# Designing a minibinder against a formyltransferase family protein

Our target was a formyltransferase family protein from Pseudomonadota.

Target sequence: MSKLRAILLMPPALGASAIKLAAEAGVALEAQIVNDLDALKKAHEKKSDLLLSFGTGVIVPPAILDLPGLLALNVHAASPAYPGRDPHHFAVYDGAKEYGATMHCMTARVDAGPIVDVELFEVPPHATPATLLESANLAGLVLVKRLFDGLRDGNTPTRLDSISWGTRKSTRRMFLEMCRVDSTMSLDEFNRRLRATGMPGYNNVYVELHGRRFYIEGQQ

Starting binder: LEKEILEYMKKLENPGEKKFIKLMEELDDVRKKNKNSIIAEQAFEFFMRVIPYALVRLDKDKISYEDFRAEIKNAFKLAKKILKS

Modelled complex:
């Protein structure tokens, strides 16, 4: 069995899980786990078959993405309806009934590349951003397992033409605006923001007065 | 940790609690049957992170007992789906 050379652009814990999933699938993986741009640049000096990104904010340079013979994939910890940053917070704010993880190509020519696989689950009533994120990461590992099962069998992922990204690409600025509350806001909207911005160990909701932010105490 | 949670749930004296305890035992049985699977281990660890967070919110009256059960039940449902893949 020939070795598959991979760059795993992800936090070390996710990278360790991906390596174990490849082993469980019977894929002979030669992997480098990297989690910053400098390490990515060094790792790509060796020719690779796979670049797999998961749980990272590193933007891959187009020059790497354009390398011939490279399969470049990202796992996004959200369903296709939630492209962008902090998607679990927006899903809770919307009252989404469905969430998941999305595997897609990374290409130099497309902001959110072609979708190749999706793992969806039902969102329970009163879901929190923390539990949606955790559930989406677990769904992402299922996608990684399916990726390696397919690669073992000689199957390269192909575009799912029937699935497209949602139109609202969320940003950090949009999340900070979700955290803002004021006296003109209805109680329902206040509670909606309070629920949607909650994370263990964080007080995210704030009031802005004269250019200063005053954060809630005891949000969680 | 899981034994402590099960003992706490038994003290609540709620008919829905018995169903939750049974779901906890079912997940633990699945984990034990799949002890060499990284997916099974990750699914169980996910579940064990969800419970303490939900219990804190229940104890602070941030969610109802029915909502607590729904969160745990759905986490269990996801874990079982993943173990079958």
């Amino acid at each position: 069995m020939s070795k598959l050379r991979a760059i795993l652009l992800m936090p070390p814990a996710l990278g360790a899980s991906a390596i174990k999933l490849a082993a469980e699938a019977g894929v002979a993986l030669e992997a480098q786990i990297v989690n910053d741009l400098d390490a990515l640049k060094k790792a790509h000096e060796k020719k690779s078959d796979l670049l797999l990104s998961f749980g990272t904010g590193v933007i891959v340079p187009p020059a790497i993405l354009d390398l011939p013979g490279l399969l470049a994939l990202n796992v996004h910890a959200a369903s296709p309806a939630y492209p962008g940053r902090d998607p679990h917070h927006f899903a809770v704010y919307d009252g989404a009934k469905e969430y998941g993880a999305t595997m897609h190509c990374m290409t130099a020519r497309v902001d959110a590349g072609p979708i190749v696989d999706v793992e969806l689950f039902e969102v329970p009533p009163h879901a929190t951003p923390a539990t949606l994120l955790e559930s989406a990461n677990l769904a992402g590992l299922v996608l990684v397992k399916r990726l390696f099962d397919g690669l073992r069998d000689g199957n390269t992922p192909t575009r799912l033409d029937s699935i497209s990204w949602g139109t609202r690409k969320s940003t950090r600025r949009m999340f900070l605006e979700m955290c803002r509350v004021d006296s003109t806001m209805s109680l329902d909207e206040f509670n909606r923001r309070l629920r949607a911005t909650g994370m263990p160990g964080y007080n995210n909701v704030y009031v802005e007065l004269h250019g200063r932010r005053f954060y809630i105490e005891g949000q969680q | 940790l899981e034994k402590e949670i099960l003992e706490y749930m038994k003290k609540l004296e709620n008919p829905g609690e018995k169903k939750f305890i049974k779901l906890m035992e079912e997940l633990d049985d699945v984990r034990k049957k799949n002890k060499n699977s990284i997916i099974a281990e990750q699914a169980f660890e996910f579940f064990m992170r969800v419970i303490p967070y939900a219990l804190v919110r229940l104890d602070k009256d941030k969610i109802s007992y029915e909502d607590f059960r729904a969160e745990i039940k759905n986490a269990f449902k996801l874990a079982k789906k993943i173990l079958k893949s």

All structures and binding effects here were computed rather than measured, and they could be mistaken.

## The region around the target's E134 and T131

We began with R to K at position 49, in the binder's third helix, where the arginine formed a salt bridge with the target's E134. With this mutation, the candidate likely ranked above the starting design and became our reference, the best design so far. Lysine kept the bridge. Elsewhere, binder Y53 gained packing on target A130, and binder K62 a hydrogen bond to the backbone of target G218. The bridge itself did not explain the gain.

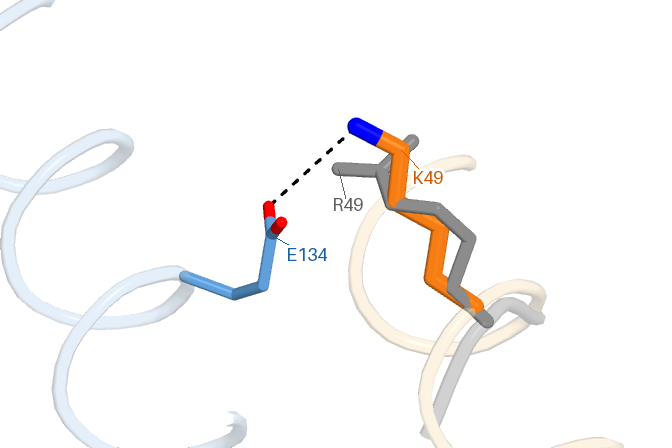
R to K at position 49 beside target E134, with the old side chain gray, the new one orange and target residues blue. Dashes in these pictures mark polar contacts in a single prediction; some don't hold up in repeat predictions, and the text doesn't count them.

Next came E to D at position 71, in the fourth helix, where glutamate only grazed the target's T131. Carrying aspartate, the candidate was probably a far weaker binder, and we kept the reference. No reliable pose emerged. Aspartate is shorter and less suited to a helix, but so faint a contact hardly accounted for the loss.

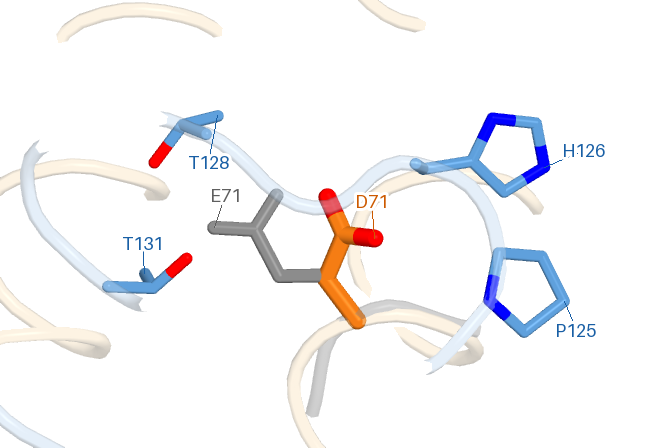
E to D at position 71, laid onto the earlier pose, with target P125, H126, T128 and T131.

## The hydrophobic patch around the target's L138 and L141

The next candidate combined V to I at position 50 with L to F at position 78. The valine had brushed the target's T131, while the leucine, in the fourth helix, lay against F121 and S135. Together, the mutations were predicted to strengthen binding, and both entered the reference. I50 now packed on T131, and F78 reached L138 as well as the leucine's partners. Larger nonpolar side chains plausibly filled the interface better, though this candidate could not apportion the credit.

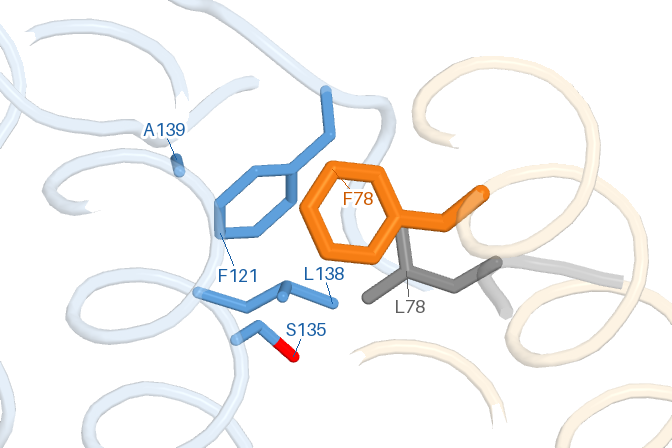
L to F at position 78, with target F121, S135, L138 and A139.

The binder was then altered by A to F at position 43 and S to K at position 85, its last residue. The old side chains had skimmed the target's L138 and V142, respectively. The modelled grip loosened, and neither mutation was kept. Yet F43 packed on L138, K85 made a salt bridge with target E119 and a backbone hydrogen bond to K145, and binder Q42 bonded to target S17. K85 also lay near the target's positively charged R146. Repulsion there, or crowding by the ring, might have outweighed the new contacts.

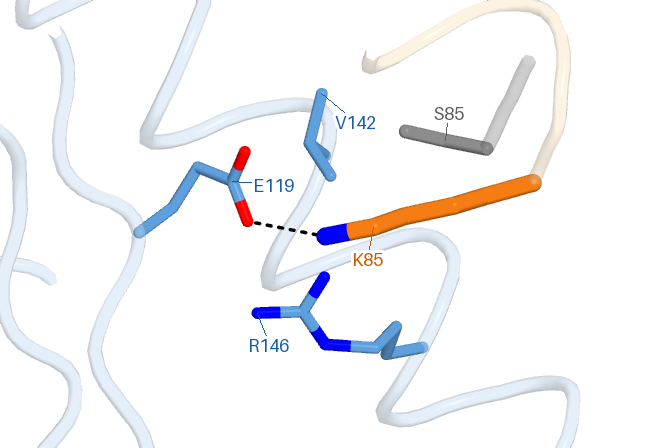
S to K at position 85, with target E119, V142 and R146.

We then tried I to V at position 39, where the third helix rested on the target's L21, L141, V142 and K145. With valine, the binder likely ranked far below the reference, which stayed. Only the K145 contact survived, suggesting that valine was too short to reach the hydrophobic surface.

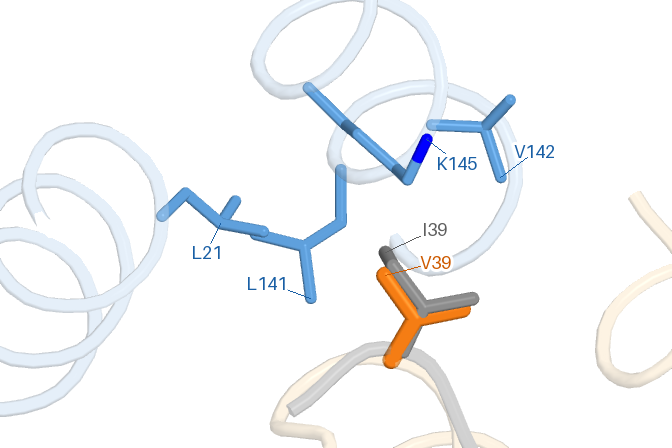
I to V at position 39, with target L21, L141, V142 and K145.

The same isoleucine, with the same partners, was replaced by I to D at position 39. Carrying this mutation, the candidate was probably a much weaker binder, and it was dropped. It had no dependable pose. Burying a charge among nonpolar groups is costly, which may have been the trouble.

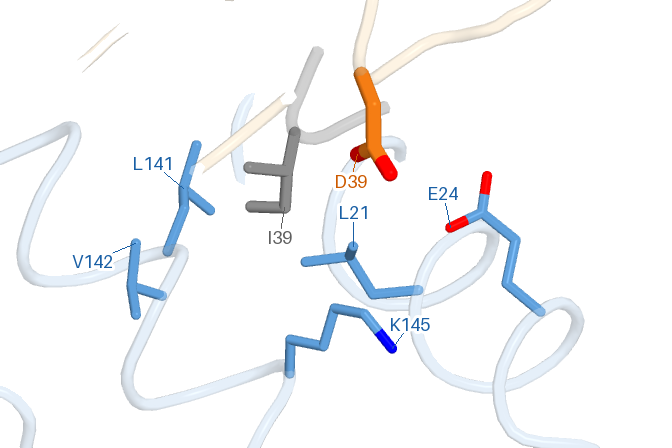
I to D at position 39, with target L21, E24, L141, V142 and K145.

Further along that helix came F to V at position 46, removing a ring that lay on the target's E134, S135 and L138. The mutation left predicted binding about as it was, so phenylalanine stayed. Valine still touched E134 and L138. Meanwhile, binder A43 packed on L138, and binder R57 and I63 engaged target H126, perhaps making up for the smaller side chain.

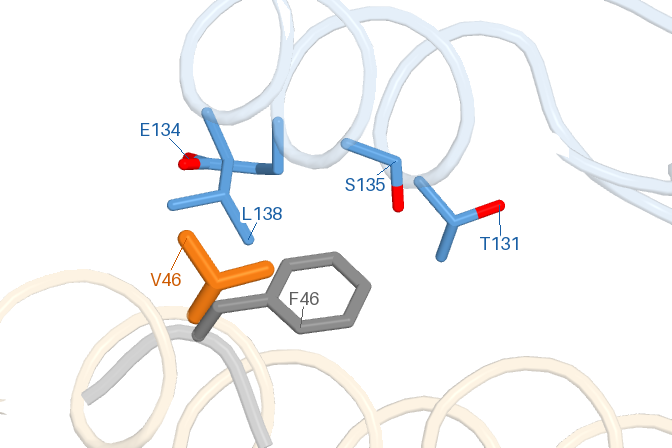
F to V at position 46, with target T131, E134, S135 and L138.

## The target's P124 loop and nearby polar residues

The binder was next altered by N to I at position 74, in the fourth helix, where asparagine sat against the target's P124. Its computed grip tightened, and this became the reference. Isoleucine packed on both E122 and P124, while binder E71 gained contact with P124 and binder I63 with target H126. A nonpolar side chain probably suited the proline ring and the carbon stem of the glutamate better than an amide did.

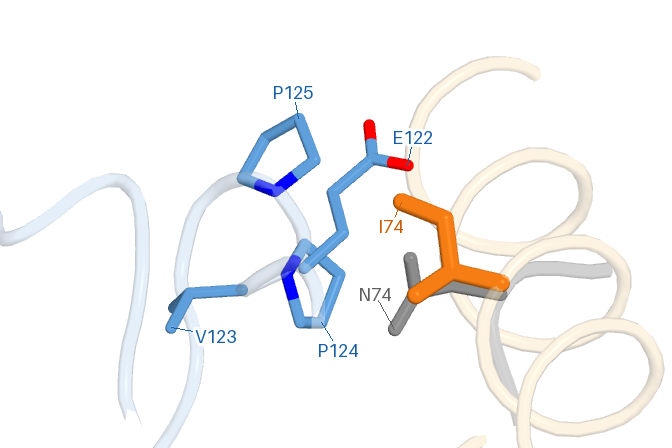
N to I at position 74, with target E122, V123, P124 and P125.

We returned to the salt bridge with the target's E134 through K to H at position 49. With histidine, the binder likely ranked alongside the reference, and lysine was retained. Histidine hydrogen-bonded to E134 and packed against it, so a full positive charge seemed dispensable.

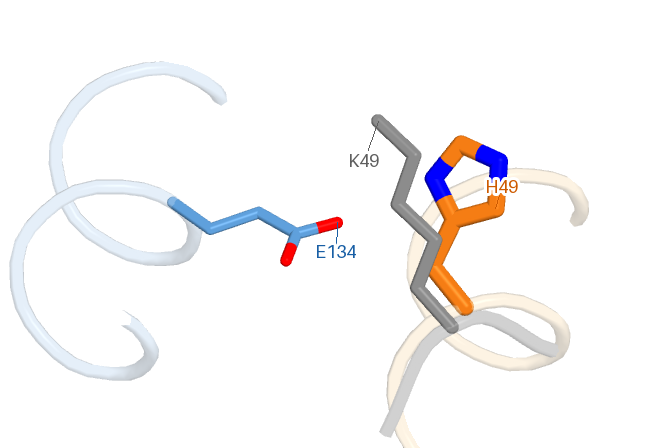
K to H at position 49, with target E134.

## The center and rim of the hydrophobic patch

Another pairing joined A to W at position 43 with I to D at position 82. The alanine had grazed the target's L138, and the isoleucine, late in the fourth helix, had covered L138 and V142. Carrying both, the candidate was probably far weaker than the reference, and we set it aside. It adopted a different pose, with W43 on the target's L67 and P68 and D82 in a salt bridge with the target's K47. Either the added bulk or the charge could have disfavored the original site.

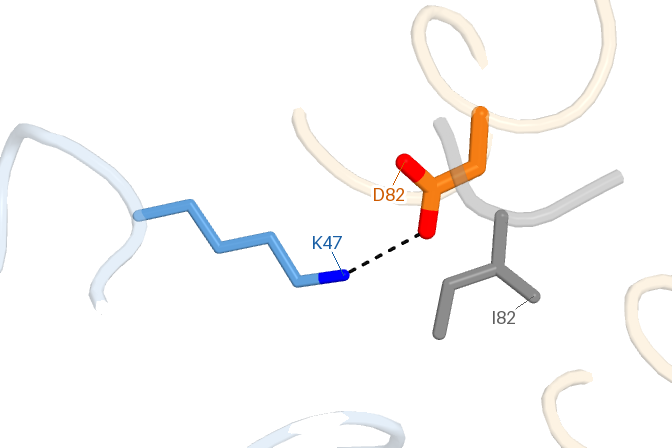
I to D at position 82, with the old binder laid onto the new pose, beside target K47.

Then came Q to R at position 42, where glutamine leaned on the target's L141. Predicted binding was essentially unchanged, and glutamine stayed. Arginine preserved that packing and added a hydrogen bond to target S17. Such bonds may bring little where water competes for the same partners.

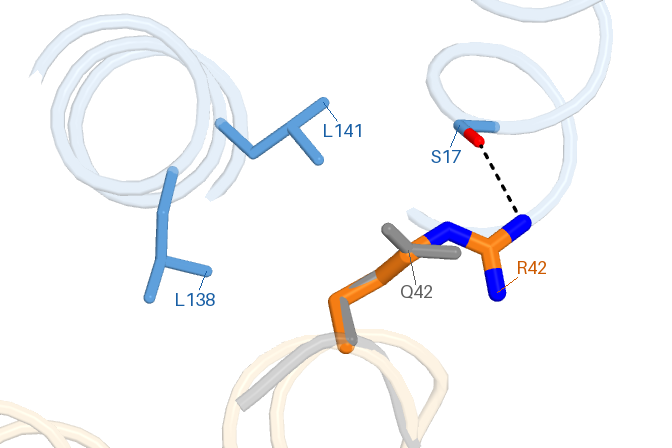
Q to R at position 42, with target S17, L138 and L141.

The binder was then altered by F to L at position 78, undoing an earlier mutation. In the reference, the ring contacted the target's F121, S135, L138 and A139. The modelled grip loosened sharply, so phenylalanine remained. Leucine kept those partners except A139. Binder Y53 lost a hydrogen bond to target T128, although binder Q42 gained one to target S17 and binder I50 packed on target E134. This isolated position 78 and suggested that the ring had contributed to the earlier paired gain.

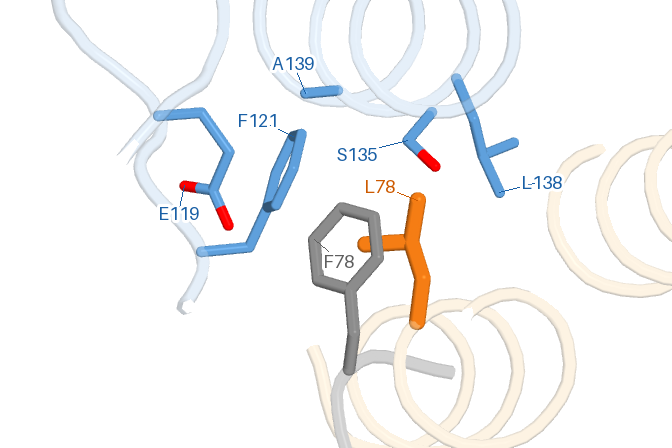
F to L at position 78, with target E119, F121, S135, L138 and A139.

We also replaced that ring, with the same contacts at stake, by F to M at position 78. With methionine, the binder likely ranked far below the reference, which stood. Methionine reached F121, L138 and A139 but missed S135. Since the two replacements lost different contacts, the common factor was probably the absence of a broad, rigid aromatic face beside the target's F121.

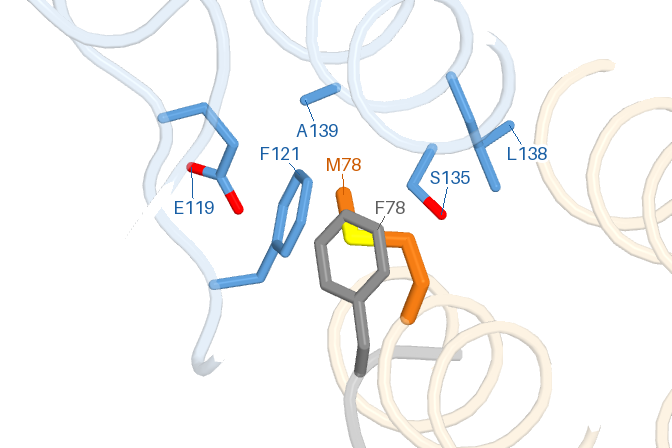
F to M at position 78, with target E119, F121, S135, L138 and A139.

## Around the interface, from the target's E134 to K145

Next, K to R at position 49 restored the original partner of the target's E134 in place of the bridging lysine. Carrying arginine, the candidate was probably no different a binder from the reference, so lysine stayed. The salt bridge persisted. Lysine's early advantage thus seemed to depend on the surrounding design.

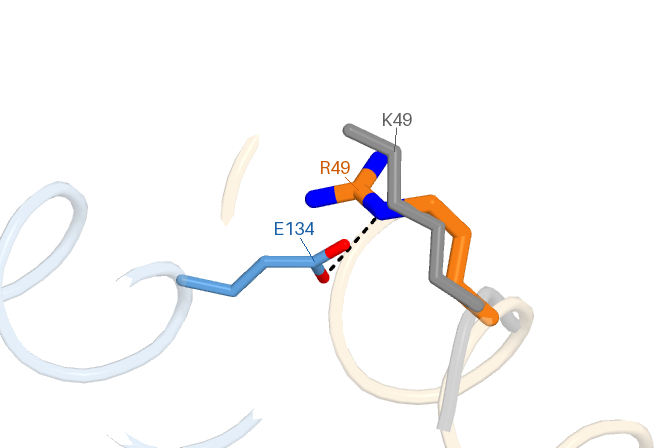
K to R at position 49, with target E134.

We moved to I to V at position 82, over the target's L138 and V142. This mutation was predicted to strengthen binding and was carried into the reference. Valine kept both contacts. Binder R57 gained a hydrogen bond to the backbone of target H126, while binder Y53 lost its bond to target T128. The smaller side chain may have let the helices settle differently, though the contacts offered no clear explanation.

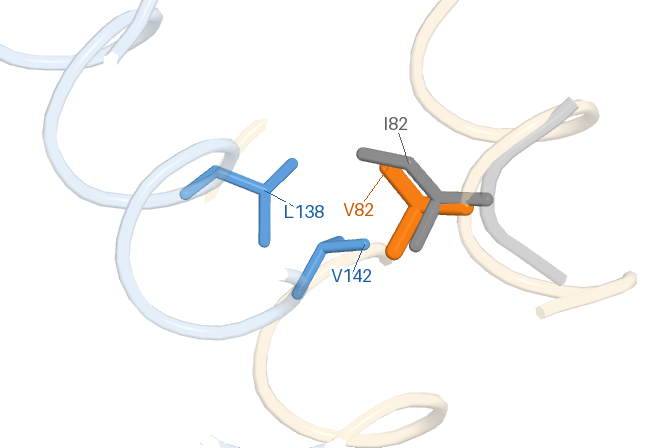
I to V at position 82, with target L138 and V142.

The binder was similarly altered by I to V at position 74, against the target's E122 and P124. Its expected grip stayed much the same, and isoleucine was kept. Valine held both contacts, and binder I38 gained packing on target E24. Nonpolar character apparently mattered more here than length.

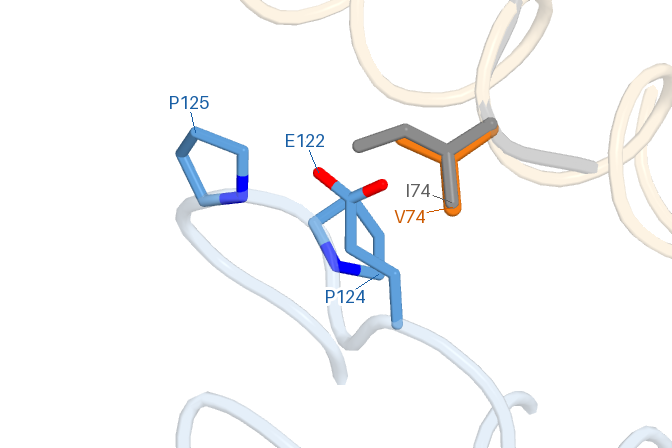
I to V at position 74, with target E122, P124 and P125.

We also tested I to L at position 39, facing the target's L21, L141, V142 and K145. With leucine, the binder likely ranked level with the reference, which was retained. Leucine lost L21, and binder S85 lost its backbone hydrogen bond to target K145. Unlike valine, however, leucine still reached L141 and V142, which probably explained why it was tolerated.

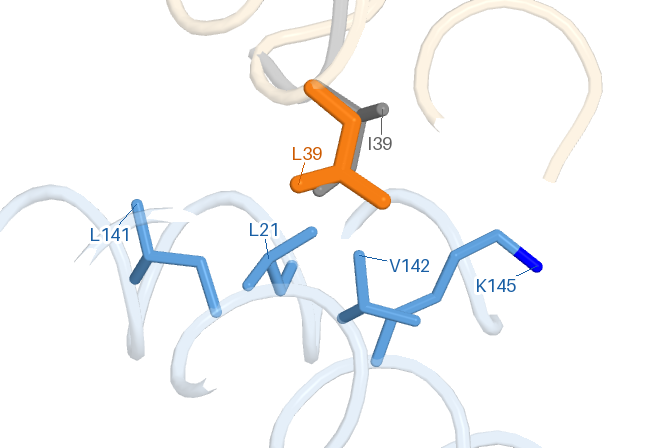
I to L at position 39, with target L21, L141, V142 and K145.

## What the target wanted from a binder

The best design overall carried R to K at position 49, V to I at position 50, N to I at position 74, L to F at position 78 and I to V at position 82. It was predicted to bind far better than the start, with a confidently modelled interface.

Final binder: LEKEILEYMKKLENPGEKKFIKLMEELDDVRKKNKNSIIAEQAFEFFMKIIPYALVRLDKDKISYEDFRAEIKIAFKFAKKVLKS

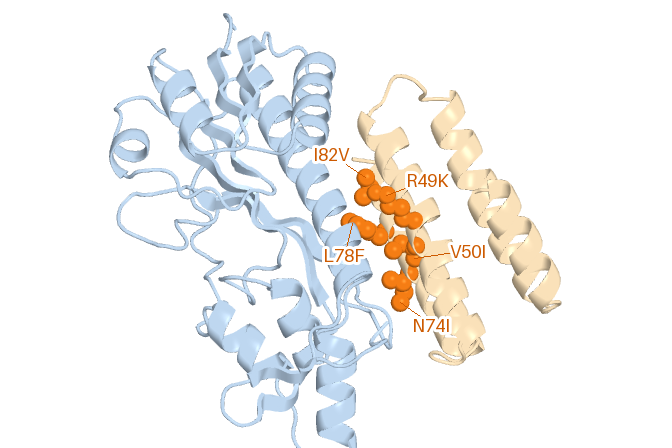
The final complex, with the target pale blue, the binder pale orange and side chains that differ from the start as orange spheres.

The predictions favored a close nonpolar fit from the binder's third and fourth helices. Position 78 wanted phenylalanine against the target's F121, S135, L138 and A139, and position 39 wanted isoleucine or leucine, long enough to reach L141 and V142. Valine was preferred to isoleucine at position 82, while either served at position 74, over the target's P124. Position 46 accepted phenylalanine or valine.

Polar positions allowed some choice: lysine, arginine or histidine at 49 could partner the target's E134, and glutamine or arginine served at 42. Binder D67, K77 and K81 met the target's H126, E122 and E119, respectively, but their importance went untested.

The predictions argued against valine or aspartate at position 39, leucine or methionine at 78, and aspartate at 71. Large aromatics at 43, aspartate at 82 and lysine at 85 also called for caution, although they appeared only in pairs and none could be blamed alone.